Biochemist: What surface of the target does the binder cover?

Structural biologist: A largely hydrophobic patch of helices and an adjoining loop on a carrier domain-containing protein from Lentisphaerota. The binder is a nanobody. Every structure and binding effect here is computed, not measured.

Biochemist: Here are the sequences, numbered sequentially along each chain, not by an antibody scheme.

Target: MENPTADQVKAWLLEEISAITGTDAKLIDPSHSLSQNGISSMGFVELLIGISREFKIELLNSELSASDVASIDAFAAKIARTGS

Starting nanobody: QVQLQESGGGLVQAGGSLRLSCAASRSLSSFLSVNWYRQPPGMQRELVATIVKGVLIFYADSVKGRFTISRDRARNTVYLQMNSLKPEDTGVYYCNAKRYDLGTGEFIDYWGQGTQVTVSS

A model of the two together, with the target as the first chain:
């Protein structure tokens, strides 16, 4: 997917986090961080790989800041900005 | 062709501190994770600390609260600050960097040579 909106990225992230953690997507709180929503180090690795493949962006070779991952909402915005 | 160079090991008395460094020959942003392992005498190598993309940090329970992993992107260097050292912390400490190749679907590990840490009682 090219040039995704933050809302499109957020919807995708919620489904992927649901698949990784086994948590119902409706129970995932997008105002909380990845770790607060139950993502482990291996889960985060899987998520980064999935994002890079789905949105065709270079997260595997780029830097992330603490603010980028402070919430799922923040992360979706970062991904949408990187993809444009 | 990634090179990792550890330094900062040595002999220290129990309760003391050491800071280990791992200098990388390429940008830290190219790694999925950077990890510290240790190998105690006569035992298998065990994970001590991990940092994923510079933002998610995990520690082994045995070192939590005493060890801190950090990094300096400008120097392409990852650190392990080790405080309140115990004789049980004695071992060879290894830096490991992990990449993922999207084309092959394979993880790639790079290892440093190791640095000896000895904690005397």
């Amino acid at each position: 997917m090219e040039n995704p909106t933050a809302d499109q990225v957020k919807a995708w992230l919620l489904e992927e986090i649901s698949a990784i953690t086994g948590t119902d997507a409706k129970l995932i709180d997008p105002s909380h961080s990845l770790s607060q929503n139950g993502i482990s180090s291996m889960g985060f690795v899987e998520l980064l790989i999935g994002i890079s493949r789905e949105f065709k962006i270079e997260l595997l070779n780029s830097e992330l800041s603490a603010s980028d991952v402070a919430s799922i909402d923040a992360f979706a915005a970062k991904i949408a900005r990187t993809g444009s | 062709q990634v090179q990792l160079q550890e330094s900062g090991g040595g002999l220290v008395q129990a309760g003391g501190s050491l800071r280990l460094s791992c200098a990388a020959s390429r940008s830290l942003s190219s790694f999925l994770s950077v990890n510290w392992y240790r190998q105690p005498p006569g035992m298998q190598r065990e994970l001590v600390a991990t940092i994923v993309k510079g933002v998610l940090i995990f520690y082994a329970d045995s070192v939590k609260g005493r060890f801190t992993i950090s990094r300096d992107r400008a120097r392409n260097t990852v650190y392990l600050q080790m405080n309140s050292l115990k004789p049980e912390d004695t071992g060879v400490y290894y830096c490991n960097a992990k990449r993922y190749d999207l084309g092959t679907g394979e993880f790639i590990d790079y290892w440093g040579q190791g640095t000896q840490v000895t904690v005397s009682s």

Where do they meet?

Structural biologist: The binder's CDR2 covers the target's Phe44, Leu48 and Leu64. CDR1 and CDR3 share Val45, and CDR3 also reaches Ile49 and Leu60. Framework Arg71 and Arg73 form salt bridges with the target's Glu63. Each candidate's swaps are made in the binder and judged against the incumbent, the best design so far.

Biochemist: If we make Lys53Gly in CDR2, do we lose affinity?

Structural biologist: No, we are predicted to gain it, so this becomes the incumbent. Lysine lay against the target's Leu48 and Leu64 and hydrogen-bonded to the backbone of Leu60 and Ser62. Glycine instead makes a backbone-to-backbone hydrogen bond with Leu64. The binder's Val55 leaves Phe44, but its Arg99 and Tyr100 engage the target's Asn61. Removing the long side chain may let the backbones settle together.

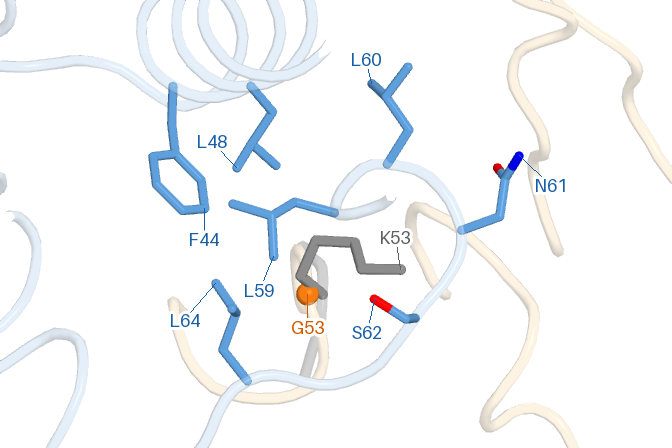
Lys53Gly near the target's Leu48, Leu60 and Leu64, with the old side chain gray, the new residue orange and target residues blue. Each close-up shows one of several predicted models, with close polar atoms joined by dashes; some don't hold up in repeat predictions, and the text doesn't count them.

Biochemist: With Leu32Tyr + Phe58Val, is binding tightened or loosened?

Structural biologist: Greatly loosened, by the look of the prediction. CDR1's Leu32 touched the target's Val45 and Leu60, and CDR2's Phe58 its Ser40 and Ser41. The variant has no reliable pose. Tyrosine might crowd its site or valine fall short, but we can't separate them.

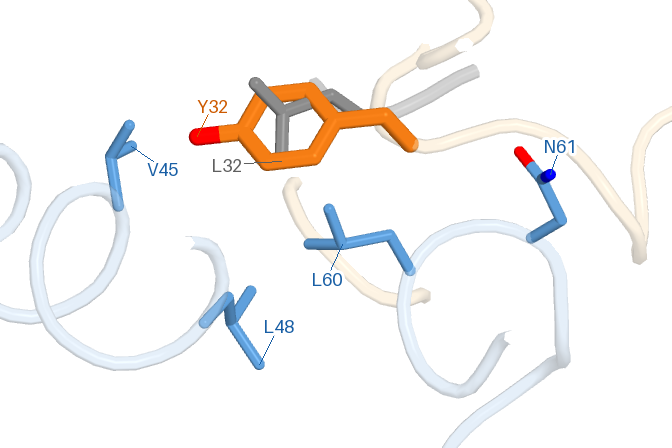
Leu32Tyr beside the target's Val45, Leu48 and Leu60.

Biochemist: What's the effect of Phe31Met in CDR1?

Structural biologist: Negative, and strongly so in the model. Phenylalanine only grazed the target's Leu60, Asn61 and Ser62; methionine grazes Asn61. The binder's Arg73 gains packing with Glu63, while Arg99 loses Asn61 and Leu102 loses Leu60. Perhaps the ring supports the binder's own loops.

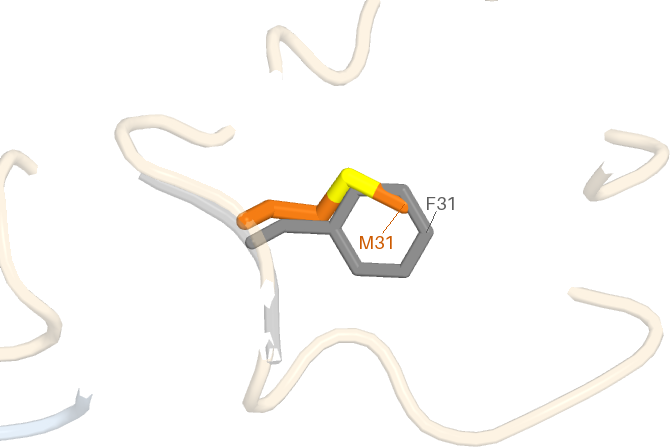
Phe31Met, with no target residue close enough to draw.

Biochemist: What happens to binding in the Leu56Lys variant?

Structural biologist: It likely goes far down. This CDR2 leucine rested against the target's Phe44 and Val69, and with lysine the binder can't be placed confidently. A charge is probably costly beside those nonpolar side chains.

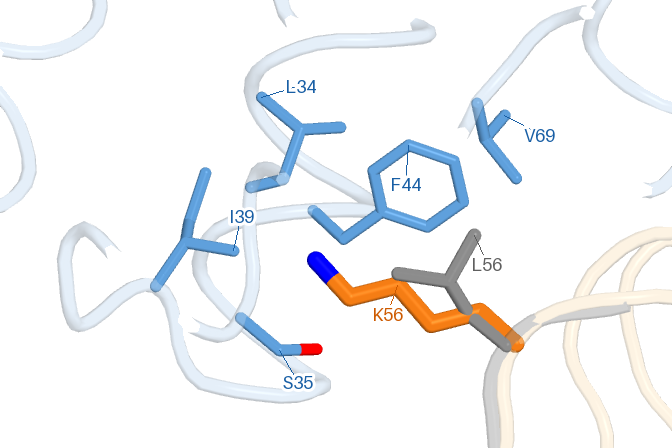
Leu56Lys laid onto the earlier pose, near the target's Ile39, Phe44 and Val69.

Biochemist: If we make Val52Asp in CDR2, do we lose affinity?

Structural biologist: Yes, predicted affinity falls sharply. Valine sat against the target's Phe44, and aspartate yields no dependable complex. Its carboxylate would presumably shed water there without finding a compensating partner.

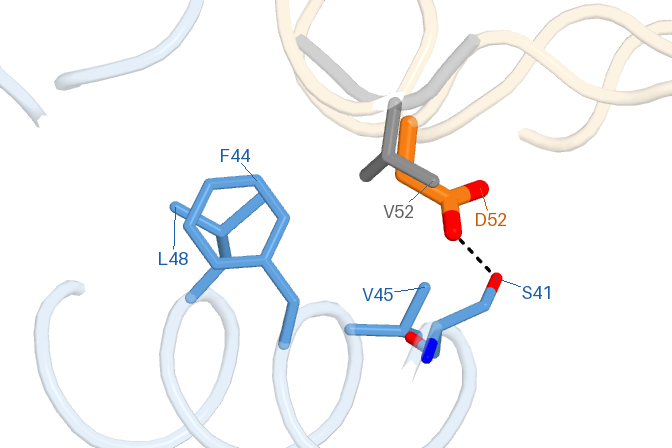
Val52Asp near the target's Phe44, Val45 and Leu48.

Biochemist: With Ser30Gly in CDR1, is binding tightened or loosened?

Structural biologist: Much loosened, the model suggests. Serine brushed the target's Asn61, and glycine brushes Leu60 too. The binder's Val55 and Phe107 pick up Phe44 and Ile49, but Gly53's bond to Leu64 disappears, as does the hold of Arg99 and Tyr100 on Asn61. A more flexible CDR1 may unsettle its neighbours.

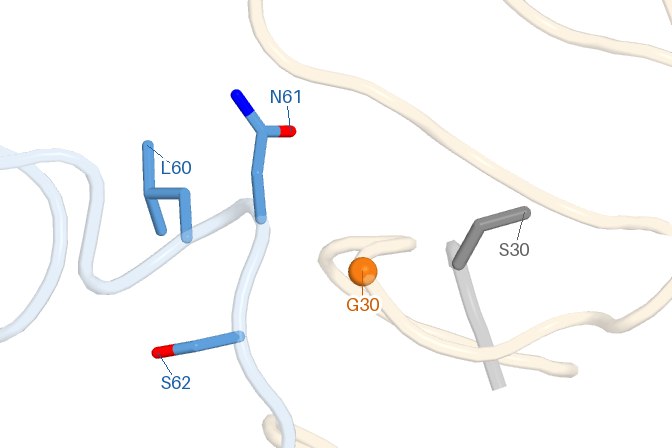
Ser30Gly beside the target's Leu60, Asn61 and Ser62.

Biochemist: What's the effect of Leu56Asn + Tyr100Trp?

Structural biologist: Very negative, as computed. Leu56 covered the target's Phe44 and Val69, while CDR3's Tyr100 met Ile49 and Leu60 and made a backbone hydrogen bond to Asn61. No credible pose remains. Polar asparagine could share lysine's problem, though tryptophan's bulk could equally be responsible.

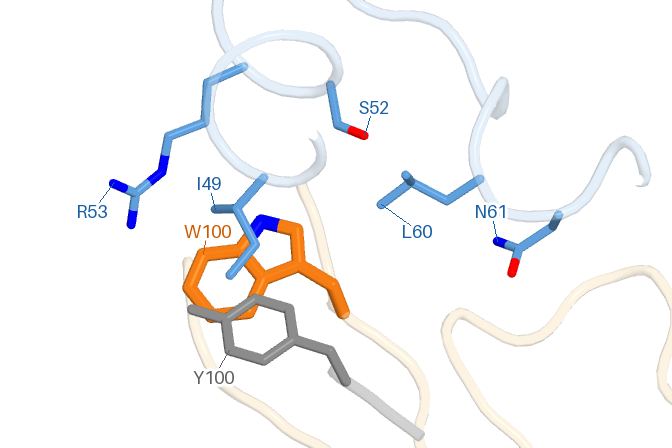
Tyr100Trp near the target's Ile49, Leu60 and Asn61.

Biochemist: What happens to binding with Val34Ile + Lys98Arg?

Structural biologist: It likely stays put, and we keep the incumbent. These conservative swaps, in CDR1 and CDR3, have no lasting target contact before or after.

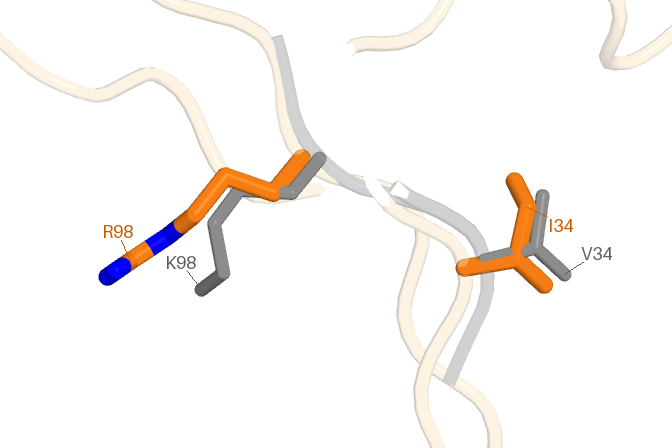
Val34Ile + Lys98Arg, with no target residue near enough to show.

Biochemist: If we make Val52Tyr, do we lose affinity?

Structural biologist: Yes, modelled affinity falls steeply. Tyrosine extends valine's contact with the target's Phe44 to Ser41 and Val45, and the binder's Ser29 gains a backbone bond with Glu63. But Leu32 loses the target's Val45, and Leu102 loses Leu60. The big ring seems to make room at other residues' expense.

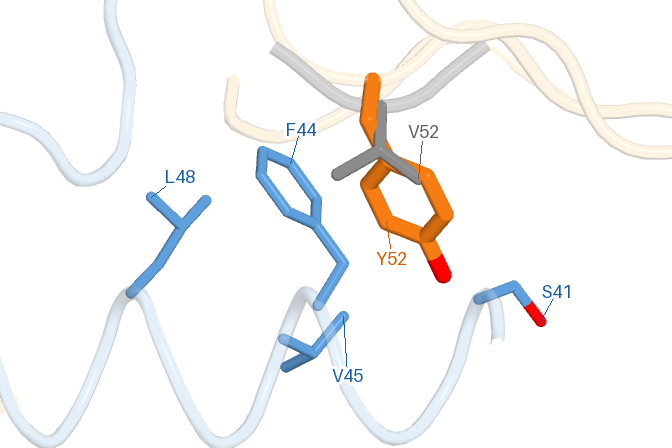
Val52Tyr beside the target's Ser41, Phe44 and Val45.

Biochemist: With Leu102Ser in CDR3, is binding tightened or loosened?

Structural biologist: Seemingly neither in the prediction, so the incumbent stays. Leucine touched the target's Ser52, Arg53 and Leu60. Serine keeps no steady contact, while the binder's Val55 picks up Ala66. Leucine's packing here appears dispensable.

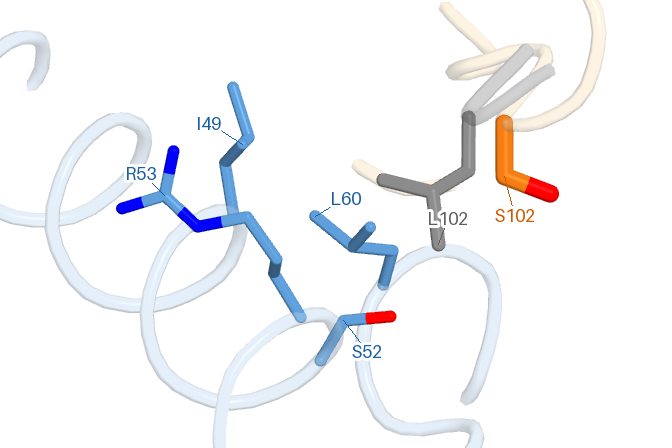
Leu102Ser near the target's Ser52, Arg53 and Leu60.

Biochemist: What's the effect of Ser29Thr + Leu32Gly, both in CDR1?

Structural biologist: Heavily negative, by prediction. Ser29 lay against the target's Glu63, and Leu32 against Val45 and Leu60; now the docking is uncertain. Glycine removes a hydrophobic side chain, a plausible cause, but threonine may contribute.

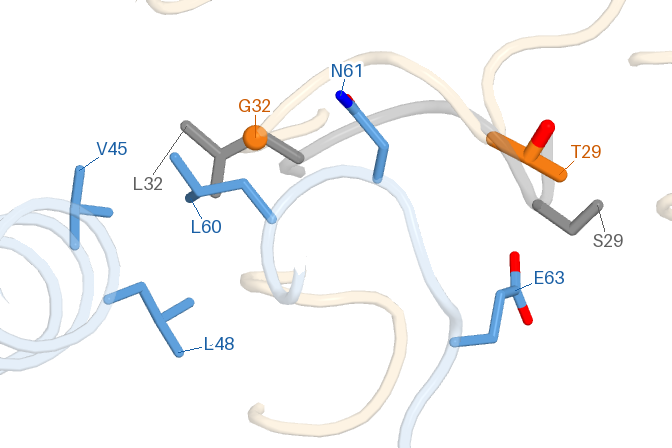
Ser29Thr + Leu32Gly near the target's Val45, Leu60 and Glu63.

Biochemist: What happens to binding in the Val52Ile variant?

Structural biologist: It likely goes up, and the swap joins Gly53 in the new incumbent. Isoleucine keeps valine's contact with the target's Phe44 and adds Ser41, although the binder's Val55 loses Val69. One extra carbon probably fills the space without tyrosine's crowding or aspartate's charge.

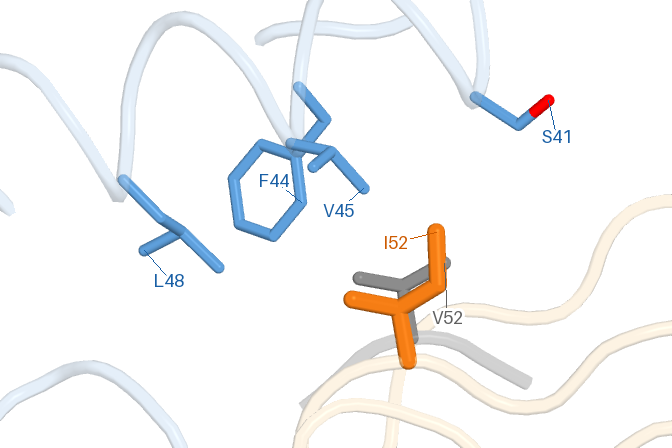
Val52Ile beside the target's Ser41, Phe44 and Val45.

Biochemist: If we make Phe31His, do we lose affinity?

Structural biologist: No, predicted affinity is kept, though the incumbent stands. Both residues just skim the target's Asn61 and Ser62. Histidine's flat ring may supply support that methionine couldn't.

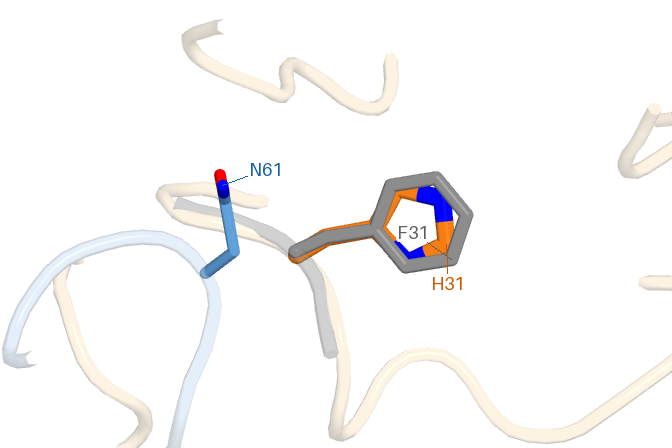
Phe31His near the target's Asn61.

Biochemist: With Ser29His + Phe58Ser, is binding tightened or loosened?

Structural biologist: Loosened considerably in the model, and the pose shifts. Ser29 had packing and a backbone bond with the target's Glu63; histidine merely brushes Asn61. Phe58 covered Ser40 and Ser41; serine hardly reaches Ser41. The binder's Leu32 gains Leu48, but Gly53's bond to Leu64 goes, along with Leu56's contact with Val69 and Arg99's with Asn61. Either swap could drive the shift.

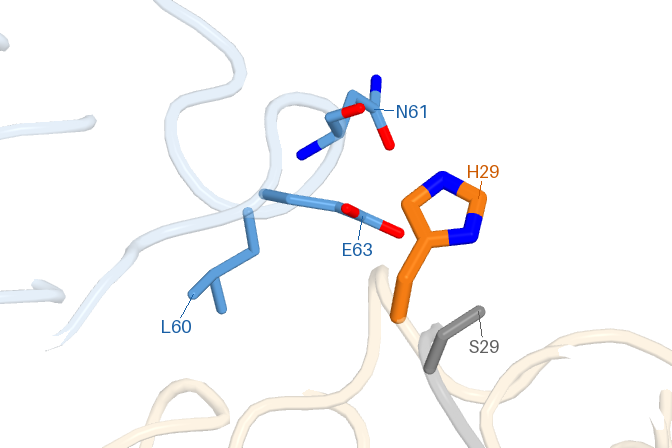
Ser29His near the target's Leu60, Asn61 and Glu63.

Biochemist: What's the effect of Gly54Phe in CDR2?

Structural biologist: Neutral, as computed, so it isn't adopted. The ring leans on the target's Glu63, which glycine scarcely touched, while the binder's Ser29 loses that packing. Ile52 gains the target's Val45, and Val55 replaces Leu56 at Val69. It looks like an even trade.

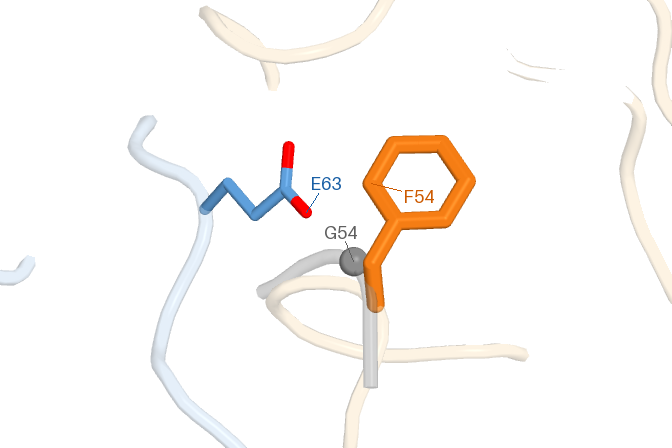
Gly54Phe beside the target's Glu63.

Biochemist: What happens to binding in the Ile52Arg variant?

Structural biologist: It likely plummets. Isoleucine fitted against the target's Ser41 and Phe44, while arginine gives no trustworthy pose. With both charges and tyrosine faring badly, this site seems to need something compact and nonpolar.

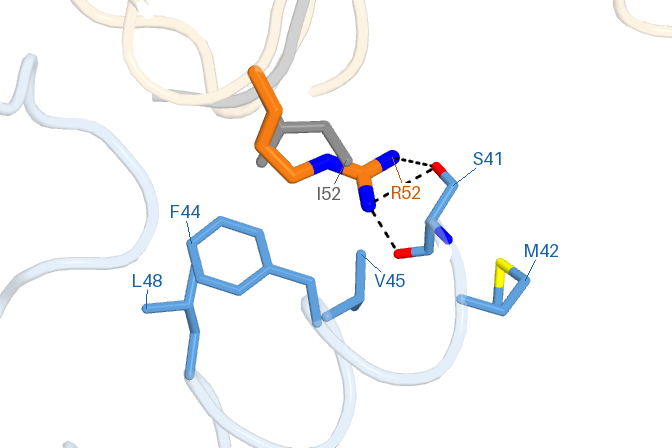
Ile52Arg near the target's Ser41, Phe44 and Val45.

Biochemist: If we make Phe107Met in CDR3, do we lose affinity?

Structural biologist: Yes, predicted affinity falls. Phenylalanine pressed against the target's Val45, which methionine only grazes. A broad, rigid ring probably covers that valine better than a flexible chain.

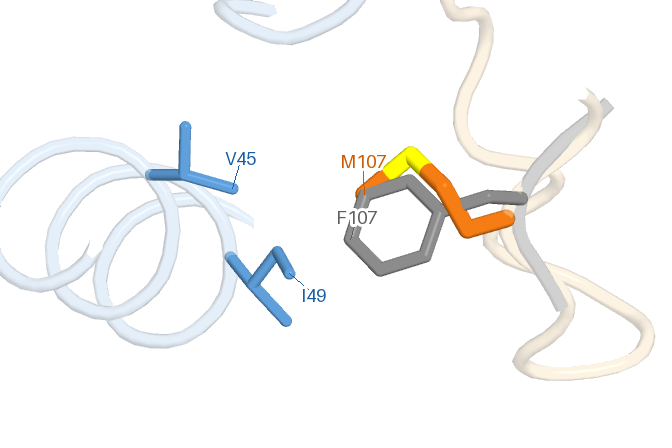
Phe107Met near the target's Val45 and Ile49.

Biochemist: With Gly53Asp + Phe58Asp, is binding tightened or loosened?

Structural biologist: Tightened, by the look of the model, and both enter the incumbent. Asp53 keeps the backbone bond with the target's Leu64 and adds packing against Leu48 and Leu64. Asp58 gives up phenylalanine's contact with Ser40 but hydrogen-bonds to Ser41, a natural partner for a carboxylate. The binder's Ile52 gains Val45, and Val55 gains Phe44 and Val69, which Leu56 loses. Neither swap can take the credit alone.

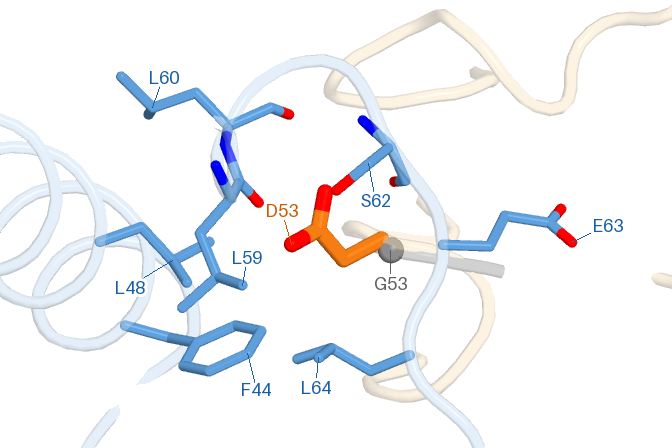
Gly53Asp near the target's Leu48, Ser62 and Leu64.

Biochemist: What's the effect of Ser29Ile + Phe31Tyr?

Structural biologist: Strongly negative, the prediction says. Ser29 met the target's Glu63, while Phe31 skimmed Leu60, Asn61 and Ser62. The variant finds no convincing placement. Isoleucine may be too bulky beside Glu63, but tyrosine's added hydroxyl could also matter.

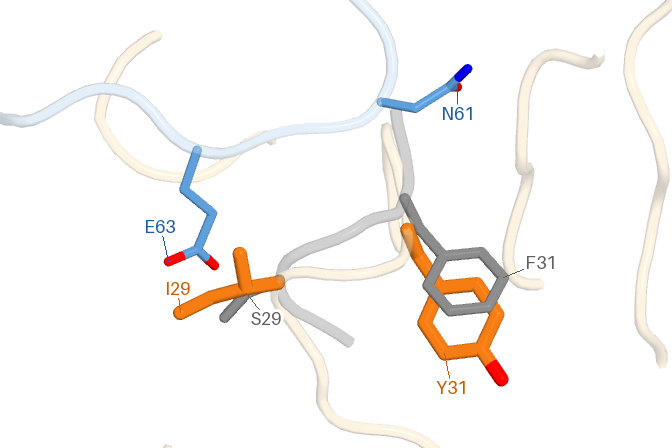
Ser29Ile + Phe31Tyr laid onto the earlier pose, near the target's Asn61 and Glu63.

Biochemist: Which design comes out best overall?

Structural biologist: The one carrying Val52Ile + Lys53Asp + Phe58Asp relative to the start. It is predicted to bind far better, with a confidently modelled interface.

Its sequence: QVQLQESGGGLVQAGGSLRLSCAASRSLSSFLSVNWYRQPPGMQRELVATIIDGVLIDYADSVKGRFTISRDRARNTVYLQMNSLKPEDTGVYYCNAKRYDLGTGEFIDYWGQGTQVTVSS

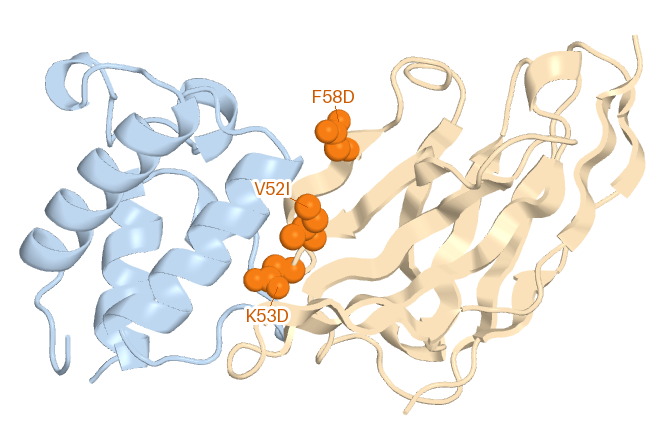
The whole final complex, with the target pale blue, the binder pale orange and side chains that differ from the start as orange spheres.

Biochemist: So what does this target want from a binder?

Structural biologist: The predictions favor nonpolar cover for its Phe44, Val45, Ile49 and Leu60. On the binder, that means isoleucine at 52, Val55, Leu56, Leu32, Tyr100 and an aromatic ring at 107. Position 53 does well with a short residue whose backbone bonds to the target's Leu64. Aspartate there is favored together with Asp58, which bonds to Ser41. The binder's Arg71 and Arg73 pair with Glu63, though neither is tested by a swap.

The predictions disfavor charge or a large ring at binder position 52, lysine at 56, glycine at 30, and methionine at 31 or 107. Ser29 and Leu32 are safest left alone, although the evidence comes only from paired swaps. Positions 54 and 102 look more forgiving.